Interviewer: A lone tryptophan sits in a loop at this binding site, in the company of arginines and histidines. The target is a histidine phosphatase family protein from the Terrabacteria group, possibly just one domain of it.

Target sequence: MLNLMVMRHGKSDWDAESSDDHSRPLNTRGKQSAERMGVVLRELGLIPELVVSSTALRARSTAELARISGGWDSRLVLDEDLYGASVRETLAVAAHHGGSASRIMLVGHQPTWGMVIAHLTGSHAEMRTATVADIEVHAESWDDVGQSRGALVSLLQARTFMHGTE

Starting design, a 67-residue minibinder: SDEKLRAFLLNVSIDLMEYRGEEDEEKAKEFLRKIEEDPELFEELKKMDRDEQAKKLKEEFKKYFGI

Predicted starting complex, target first:
């Protein structure tokens, strides 16, 4: 059994006047939600061994903030193929990097993250910003993920965990 | 290709729905259909780089939703 986690980047800052799309940064709420989800995943025992992030700044910053805030010992890798990836390209990235890890996380973008979940599990999941989905993939190796099915184990929306200190 | 462009434009459209305080993927798809139904605009978008595409889509998004 393998666990594929997918995390959508946090809220981005559309008012950054000079930003290109690839370098559009997180807004304040996006940073806070990334940090909070990092802590939540540690508390739930769902720390990935490997994080593979899209190179887009908003995705990379989400991955970095979650890892730092949660105190994760995960390896963090950037892969440009996750920026604008199809489902097939996304699963190929998981196969390429997964190796001997039993739990990996991909950090990236809609609509693809919702499509990956539907493809693997048949479930429709609303992948709001900073949402983490945990998928149990019924495969023995990451090399087989592209031909495998799975079950959606959990869908963790950041808004559920963001309140308490306002 | 047109498929990669559509995926990118849909990503931008979904991210822009957060600007309205909404995360309604169906409305984002509806908006993108209106963009695709304008062949002059869609051909113009094909000629742009990703940054120009995102900026143009933000302009069209504001027109479409009246903001």
């Amino acid at each position: 059994m393998l666990n594929l986690m997918v995390m959508r980047h946090g809220k981005s800052d559309w008012d950054a006047e000079s930003s290109d799309d690839h370098s559009r940064p997180l807004n304040t709420r996006g940073k806070q939600s990334a940090e909070r989800m990092g802590v939540v995943l540690r508390e739930l025992g769902l720390i990935p061994e490997l994080v593979v992030s899209s190179t887009a700044l908003r995705a990379r910053s989400t991955a970095e903030l979650a890892r730092i805030s949660g105190g994760w010992d995960s390896r963090l890798v950037l892969d440009e193929d996750l920026y604008g990836a199809s489902v097939r390209e996304t699963l190929a990235v998981a196969a390429h990097h997964g190796g001997s890890a039993s739990r990996i996380m991909l950090v990236g973008h809609q609509p693809t993250w919702g499509m990956v979940i539907a493809h693997l599990t048949g479930s429709h999941a609303e992948m709001r910003t900073a949402t983490v989905a945990d998928i149990e993939v019924h495969a023995e190796s990451w090399d087989d993920v592209g031909q495998s099915r799975g079950a959606l184990v959990s869908l963790l929306q950041a808004r559920t965990f963001m309140h308490g200190t306002e | 290709s047109d498929e990669k462009l559509r995926a990118f434009l849909l990503n931008v459209s979904i991210d822009l729905m957060e600007y309205r305080g909404e995360e309604d993927e169906e409305k984002a798809k509806e908006f993108l259909r209106k963009i695709e139904e304008d062949p002059e605009l869609f051909e113009e978008l094909k000629k742009m780089d990703r940054d120009e595409q995102a900026k143009k889509l933000k302009e069209e998004f504001k027109k479409y939703f009246g903001i």

What kind of evidence do we have?

Designer: Every structure and every shift in binding comes from computation, with nothing measured. Each step is compared with the working design, the best one so far.

Interviewer: Begin with E18→W in the binder's first helix. The glutamate forms a salt bridge with target R8 and rests against T129.

Designer: It underperforms badly in silico, and no reliable bound pose emerges. Tryptophan cannot pair with the arginine's charge and is probably too bulky here.

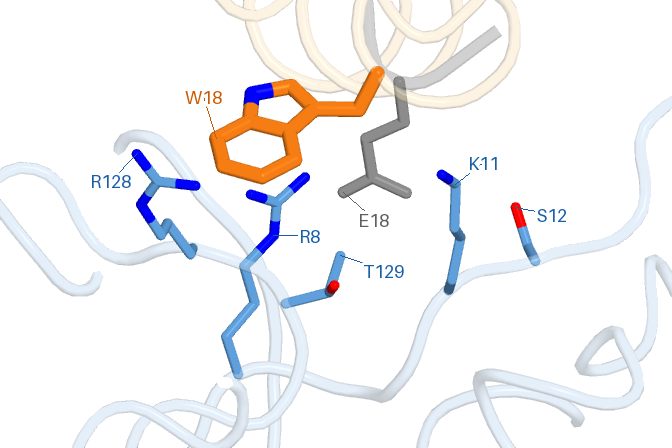
E18→W near target R8, K11, R128 and T129, with the old side chain gray, the new one orange and target residues blue. These views use one predicted model apiece and draw its polar contacts as dashes; the description keeps to bonds found in a majority of the models.

Interviewer: What about K55→S in the fourth helix, where the lysine only grazes target S19?

Designer: The predicted effect is neutral. Serine makes no lasting contact, and the lysine seems to contribute little. We keep the starting design.

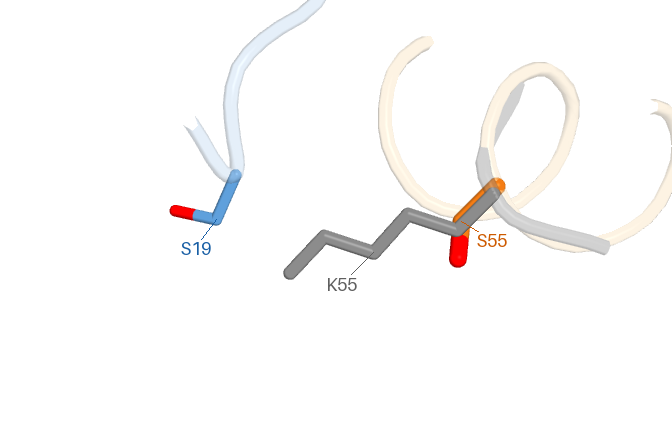
K55→S beside target S19.

Interviewer: E18→D shortens the glutamate that meets target R8 and T129.

Designer: This outperforms the start in silico and becomes the working design. Aspartate keeps the salt bridge and the packing, while binder V12 now touches the tryptophan, target W14. The shorter acid may hold the same charge pair with less flexibility, or let the helix settle closer.

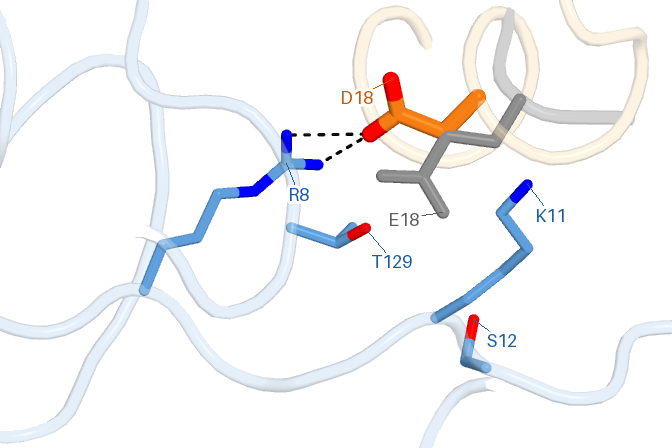
E18→D with target R8, K11, S12 and T129.

Interviewer: Take N11→D with I14→G. Binder N11 hydrogen-bonds to target R58 and the backbone of Q110, and binder I14 lies against Q110 and P111.

Designer: The predicted effect is strongly negative, with no trustworthy pose. Glycine removes a hydrophobic side chain and tends to destabilize helices, while aspartate lacks asparagine's hydrogen-bond donor. Either could be responsible.

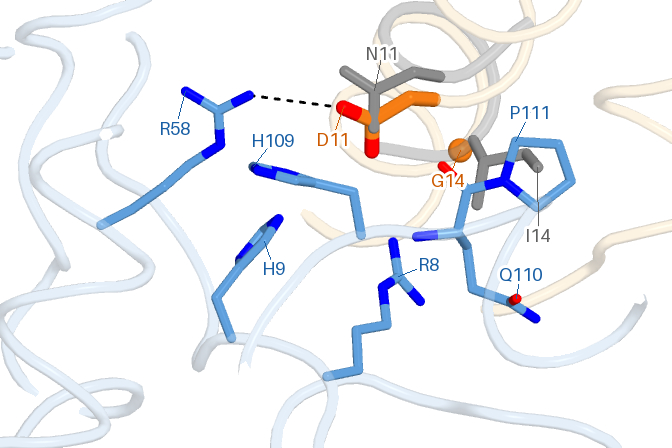
N11→D and I14→G near target R58, H109, Q110 and P111.

Interviewer: And A7→I with E59→K? The alanine just brushes target P111, and the glutamate has no consistent contact.

Designer: The pair outperforms the working design by a wide margin in silico, so both swaps carry forward. I7 packs against the target loop at G84, A85 and S86. Binder K4 adds a hydrogen bond to the G84 backbone and packs against E89. Isoleucine plausibly fills space that alanine leaves empty. K59 stays clear of the target, but neither swap appears alone, so the credit cannot be divided.

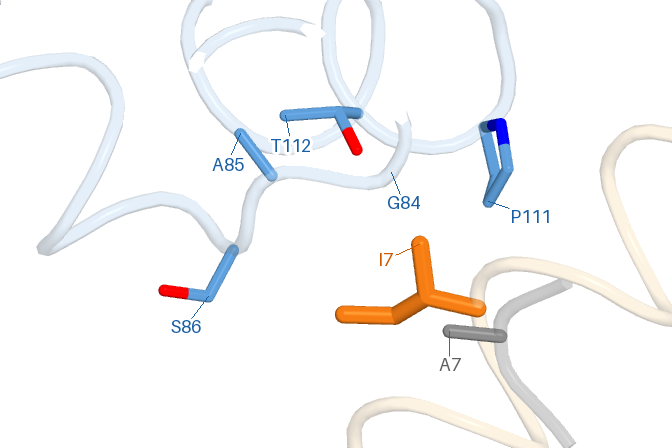
A7→I with target G84, A85, S86 and P111.

Interviewer: How about M17→L with K58→R? The methionine makes no regular contact, while the lysine leans on target W14 and hydrogen-bonds to its backbone.

Designer: They come out about level in silico and are not adopted. L17 stays off the interface, and the arginine repeats the lysine's contacts, though binder E25 loses its hydrogen bond to target Q110. Either long, basic side chain seems to suit position 58.

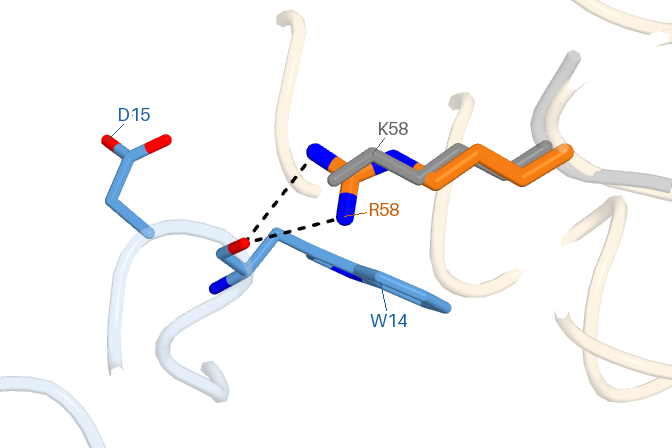
K58→R beside target W14 and D15.

Interviewer: N11→W replaces the asparagine linking target R58 and the Q110 backbone.

Designer: Here the predicted effect is large and negative. The ring lies against target Y83, G84 and H109, but the asparagine's hydrogen bonds vanish. Binder K4 and I7 also lose touch with G84. The bulk probably displaces that end of the helix.

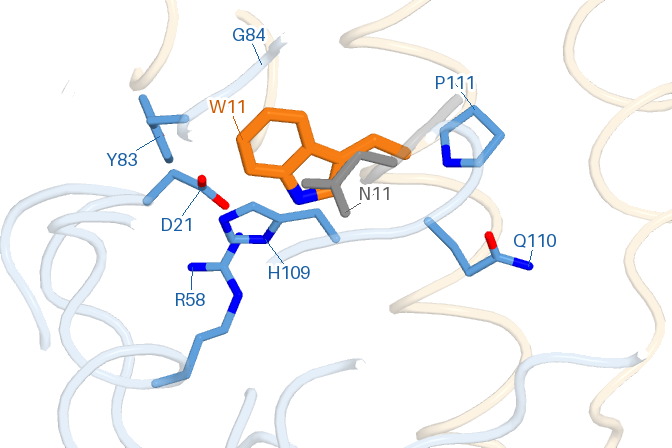
N11→W among target R58, Y83, G84, H109 and Q110.

Interviewer: Suppose that asparagine changes through N11→R, together with I14→L at the binder residue covering target Q110 and P111.

Designer: That underperforms severely in silico. The arginine gains a salt bridge to target D21 and a hydrogen bond to the Y83 backbone, but sits near the like charge of R58. L14 retains only P111, and binder I7 slips off G84 and S86. Repulsion, crowding or the leucine's shape could outweigh the new contacts.

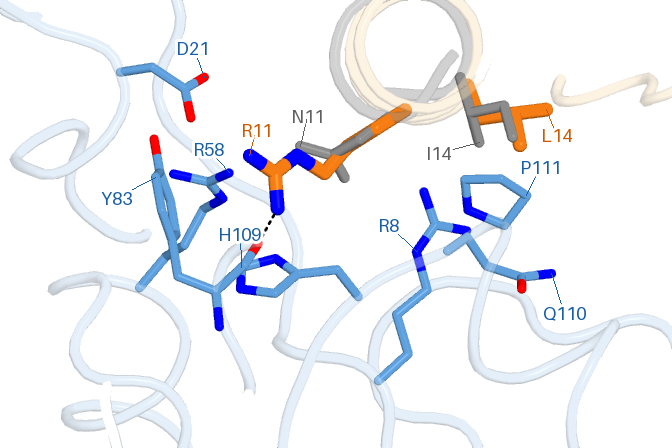
N11→R and I14→L with target D21, R58, Y83, Q110 and P111.

Interviewer: Consider K4→E with L16→I. The lysine pairs with target E89 and bonds to the G84 backbone, and the leucine rests on target W14.

Designer: A strongly negative effect is predicted. E4 gives up those interactions and puts a negative charge beside E89, while I16 still reaches the tryptophan. The charge reversal is the likelier cause, though the isoleucine may contribute.

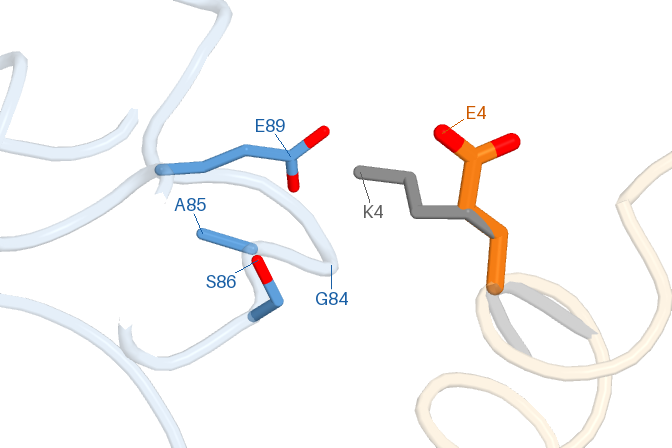
K4→E near target G84, S86 and E89.

Interviewer: What does F8→L do? The phenylalanine sits against target D21.

Designer: In silico, it underperforms by a long way. Leucine has no stable target contact, and binder K4 stops packing against E89, although binder R50 picks up target Y83. The aromatic ring's reach and flat shape probably help seat the helix.

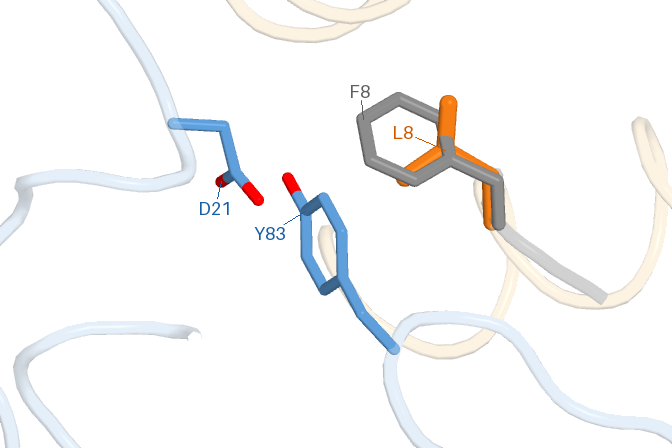
F8→L with target D21 and Y83.

Interviewer: Now D15→V with Y19→W. Binder D15 forms salt bridges with target R8, R24 and R58, and both packs on W14 and bonds to it through the backbone. Binder Y19 touches W14 and hydrogen-bonds to the target's own D15.

Designer: The predicted effect is heavily negative. Both new residues touch W14, but the salt bridges and those hydrogen bonds disappear, and binder F8 leaves target D21. Stripping the countercharge from an arginine cluster is probably costly, though this step doesn't separate the swaps.

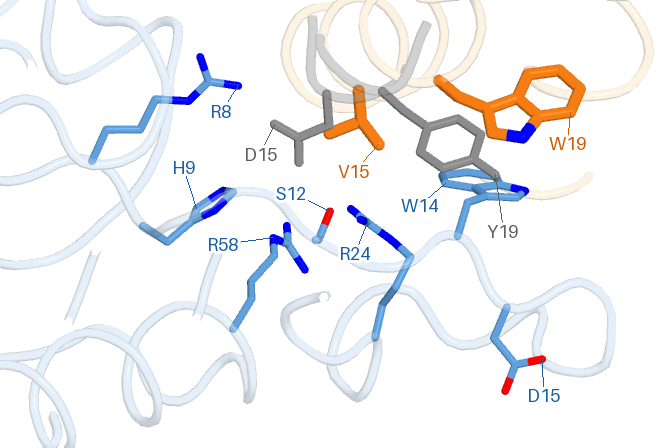
D15→V and Y19→W with target R8, W14, D15, R24 and R58.

Interviewer: F8→I comes with D18→N, changing the ring on target D21 and the acid on R8 and T129.

Designer: Together they underperform sharply in silico. Isoleucine, like leucine, fails to hold D21. N18 hydrogen-bonds to R8 and, through the backbone, to K11, but has no charge for a salt bridge. Losing the ring might explain the drop by itself, so the asparagine's cost is uncertain.

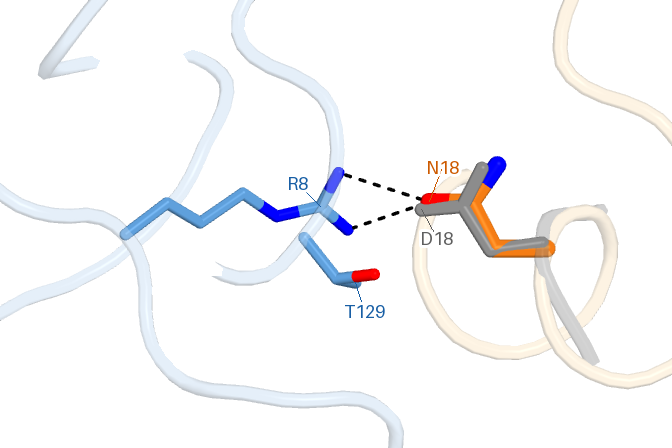
D18→N beside target R8 and T129.

Interviewer: What of N11→E with L16→I? These alter the hydrogen bonds to target R58 and Q110, and the packing on W14.

Designer: The predicted effect is negative. Glutamate forms a salt bridge with R58, but approaches the acidic target D21 and loses the bond to the Q110 backbone. Binder D18 trades R8 for K11, and I16 stays on W14. With opposite charges nearby, position 11 may favor a small neutral amide, though the isoleucine could share the blame.

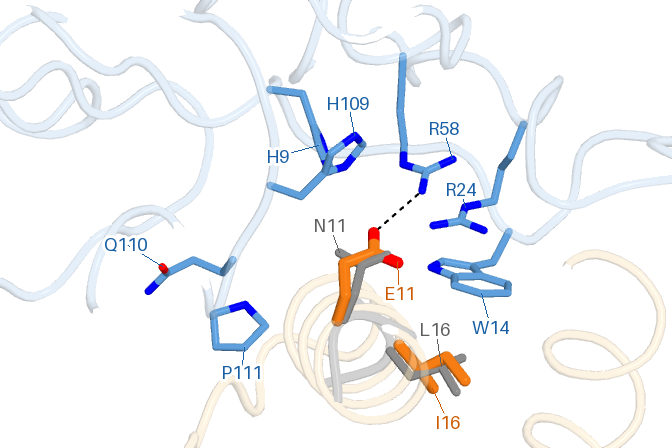
N11→E and L16→I with target W14, R58, H109 and Q110.

Interviewer: And L16→V alone, at the leucine on target W14?

Designer: It underperforms in silico. Valine still touches the tryptophan, so the contacts don't explain it. Valine and isoleucine both branch near the backbone and suit helices less well than leucine, which may matter.

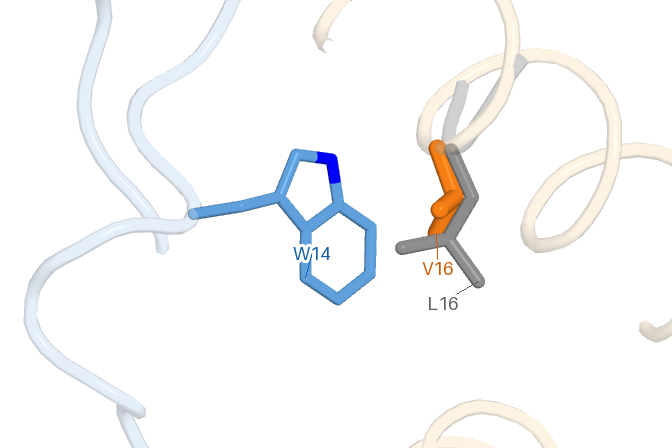
L16→V beside target W14.

Interviewer: Take I7→L with D51→N. The isoleucine covers target G84, A85 and S86. The aspartate lies against target D20, despite their like charges, and bonds to the D21 backbone.

Designer: The predicted effect is essentially nil, so the working design stands. L7 shifts to target S86 and M115, and binder K4 stops packing against E89. N51 keeps its contacts without the repulsion. Both swaps may be tolerated, or a gain and a loss may cancel.

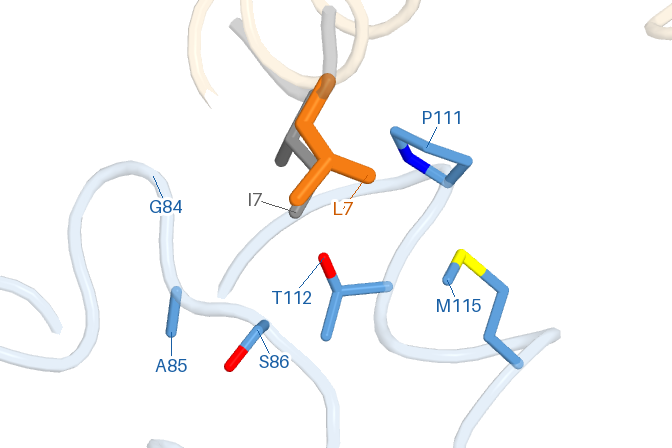
I7→L with target G84, A85, S86 and M115.

Interviewer: What happens with D15→Q, at the binder aspartate engaging target R8, R24, R58 and W14?

Designer: A large negative effect is predicted. Glutamine hydrogen-bonds to target S12, R24 and R58 and packs against H9 and W14, but the salt bridges are gone. As with valine, a neutral side chain seems a poor substitute for the acid.

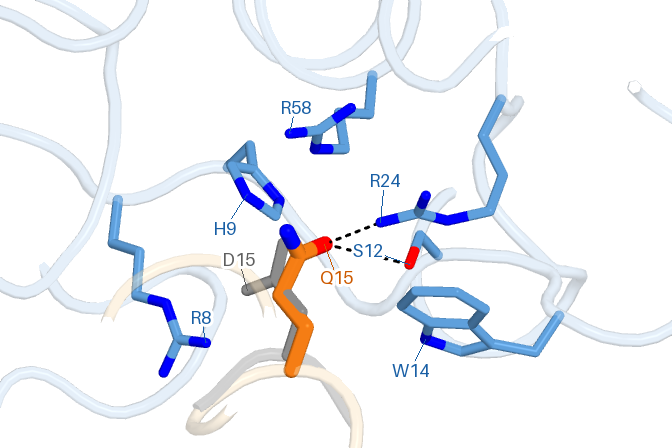
D15→Q among target R8, H9, S12, W14, R24 and R58.

Interviewer: Which design comes out best overall?

Designer: The one carrying A7→I, E18→D and E59→K. It far outperforms the start in silico, and its interface is modelled with confidence.

Final design: SDEKLRIFLLNVSIDLMDYRGEEDEEKAKEFLRKIEEDPELFEELKKMDRDEQAKKLKKEFKKYFGI

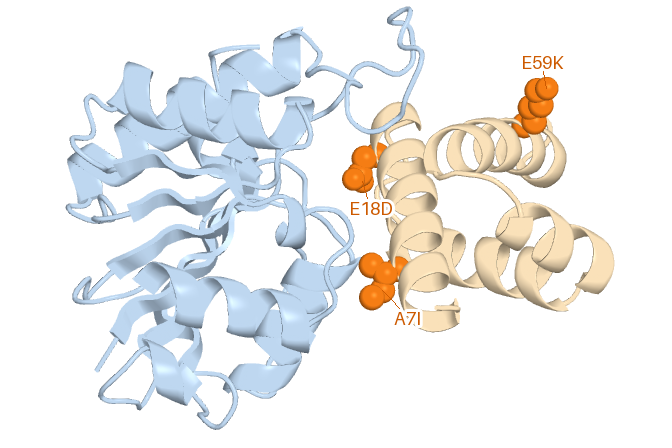
The final complex, with the target pale blue, the binder pale orange and side chains that differ from the start as orange spheres.

Interviewer: So what does this target want from a binder?

Designer: The predictions favor a first helix that brings acids to the arginine cluster: aspartate at binder position 15 for target R8, R24 and R58, and aspartate over glutamate at 18 for R8. They favor asparagine at 11, between target R58 and Q110, and phenylalanine at 8, against D21. Designs that pair target E89 with lysine at 4, put isoleucine or leucine at 7 near S86, and keep isoleucine at 14 on P111 also fare best, though those positions never change alone. Around target W14, the best design places V12, L16, Y19 and a long basic residue at 58.

The predictions argue against neutralizing position 15, putting tryptophan at 11 or 18, replacing the ring at 8, or shortening 16 to valine. With less certainty, they disfavor a charge at 11, an acid at 4 and glycine at 14.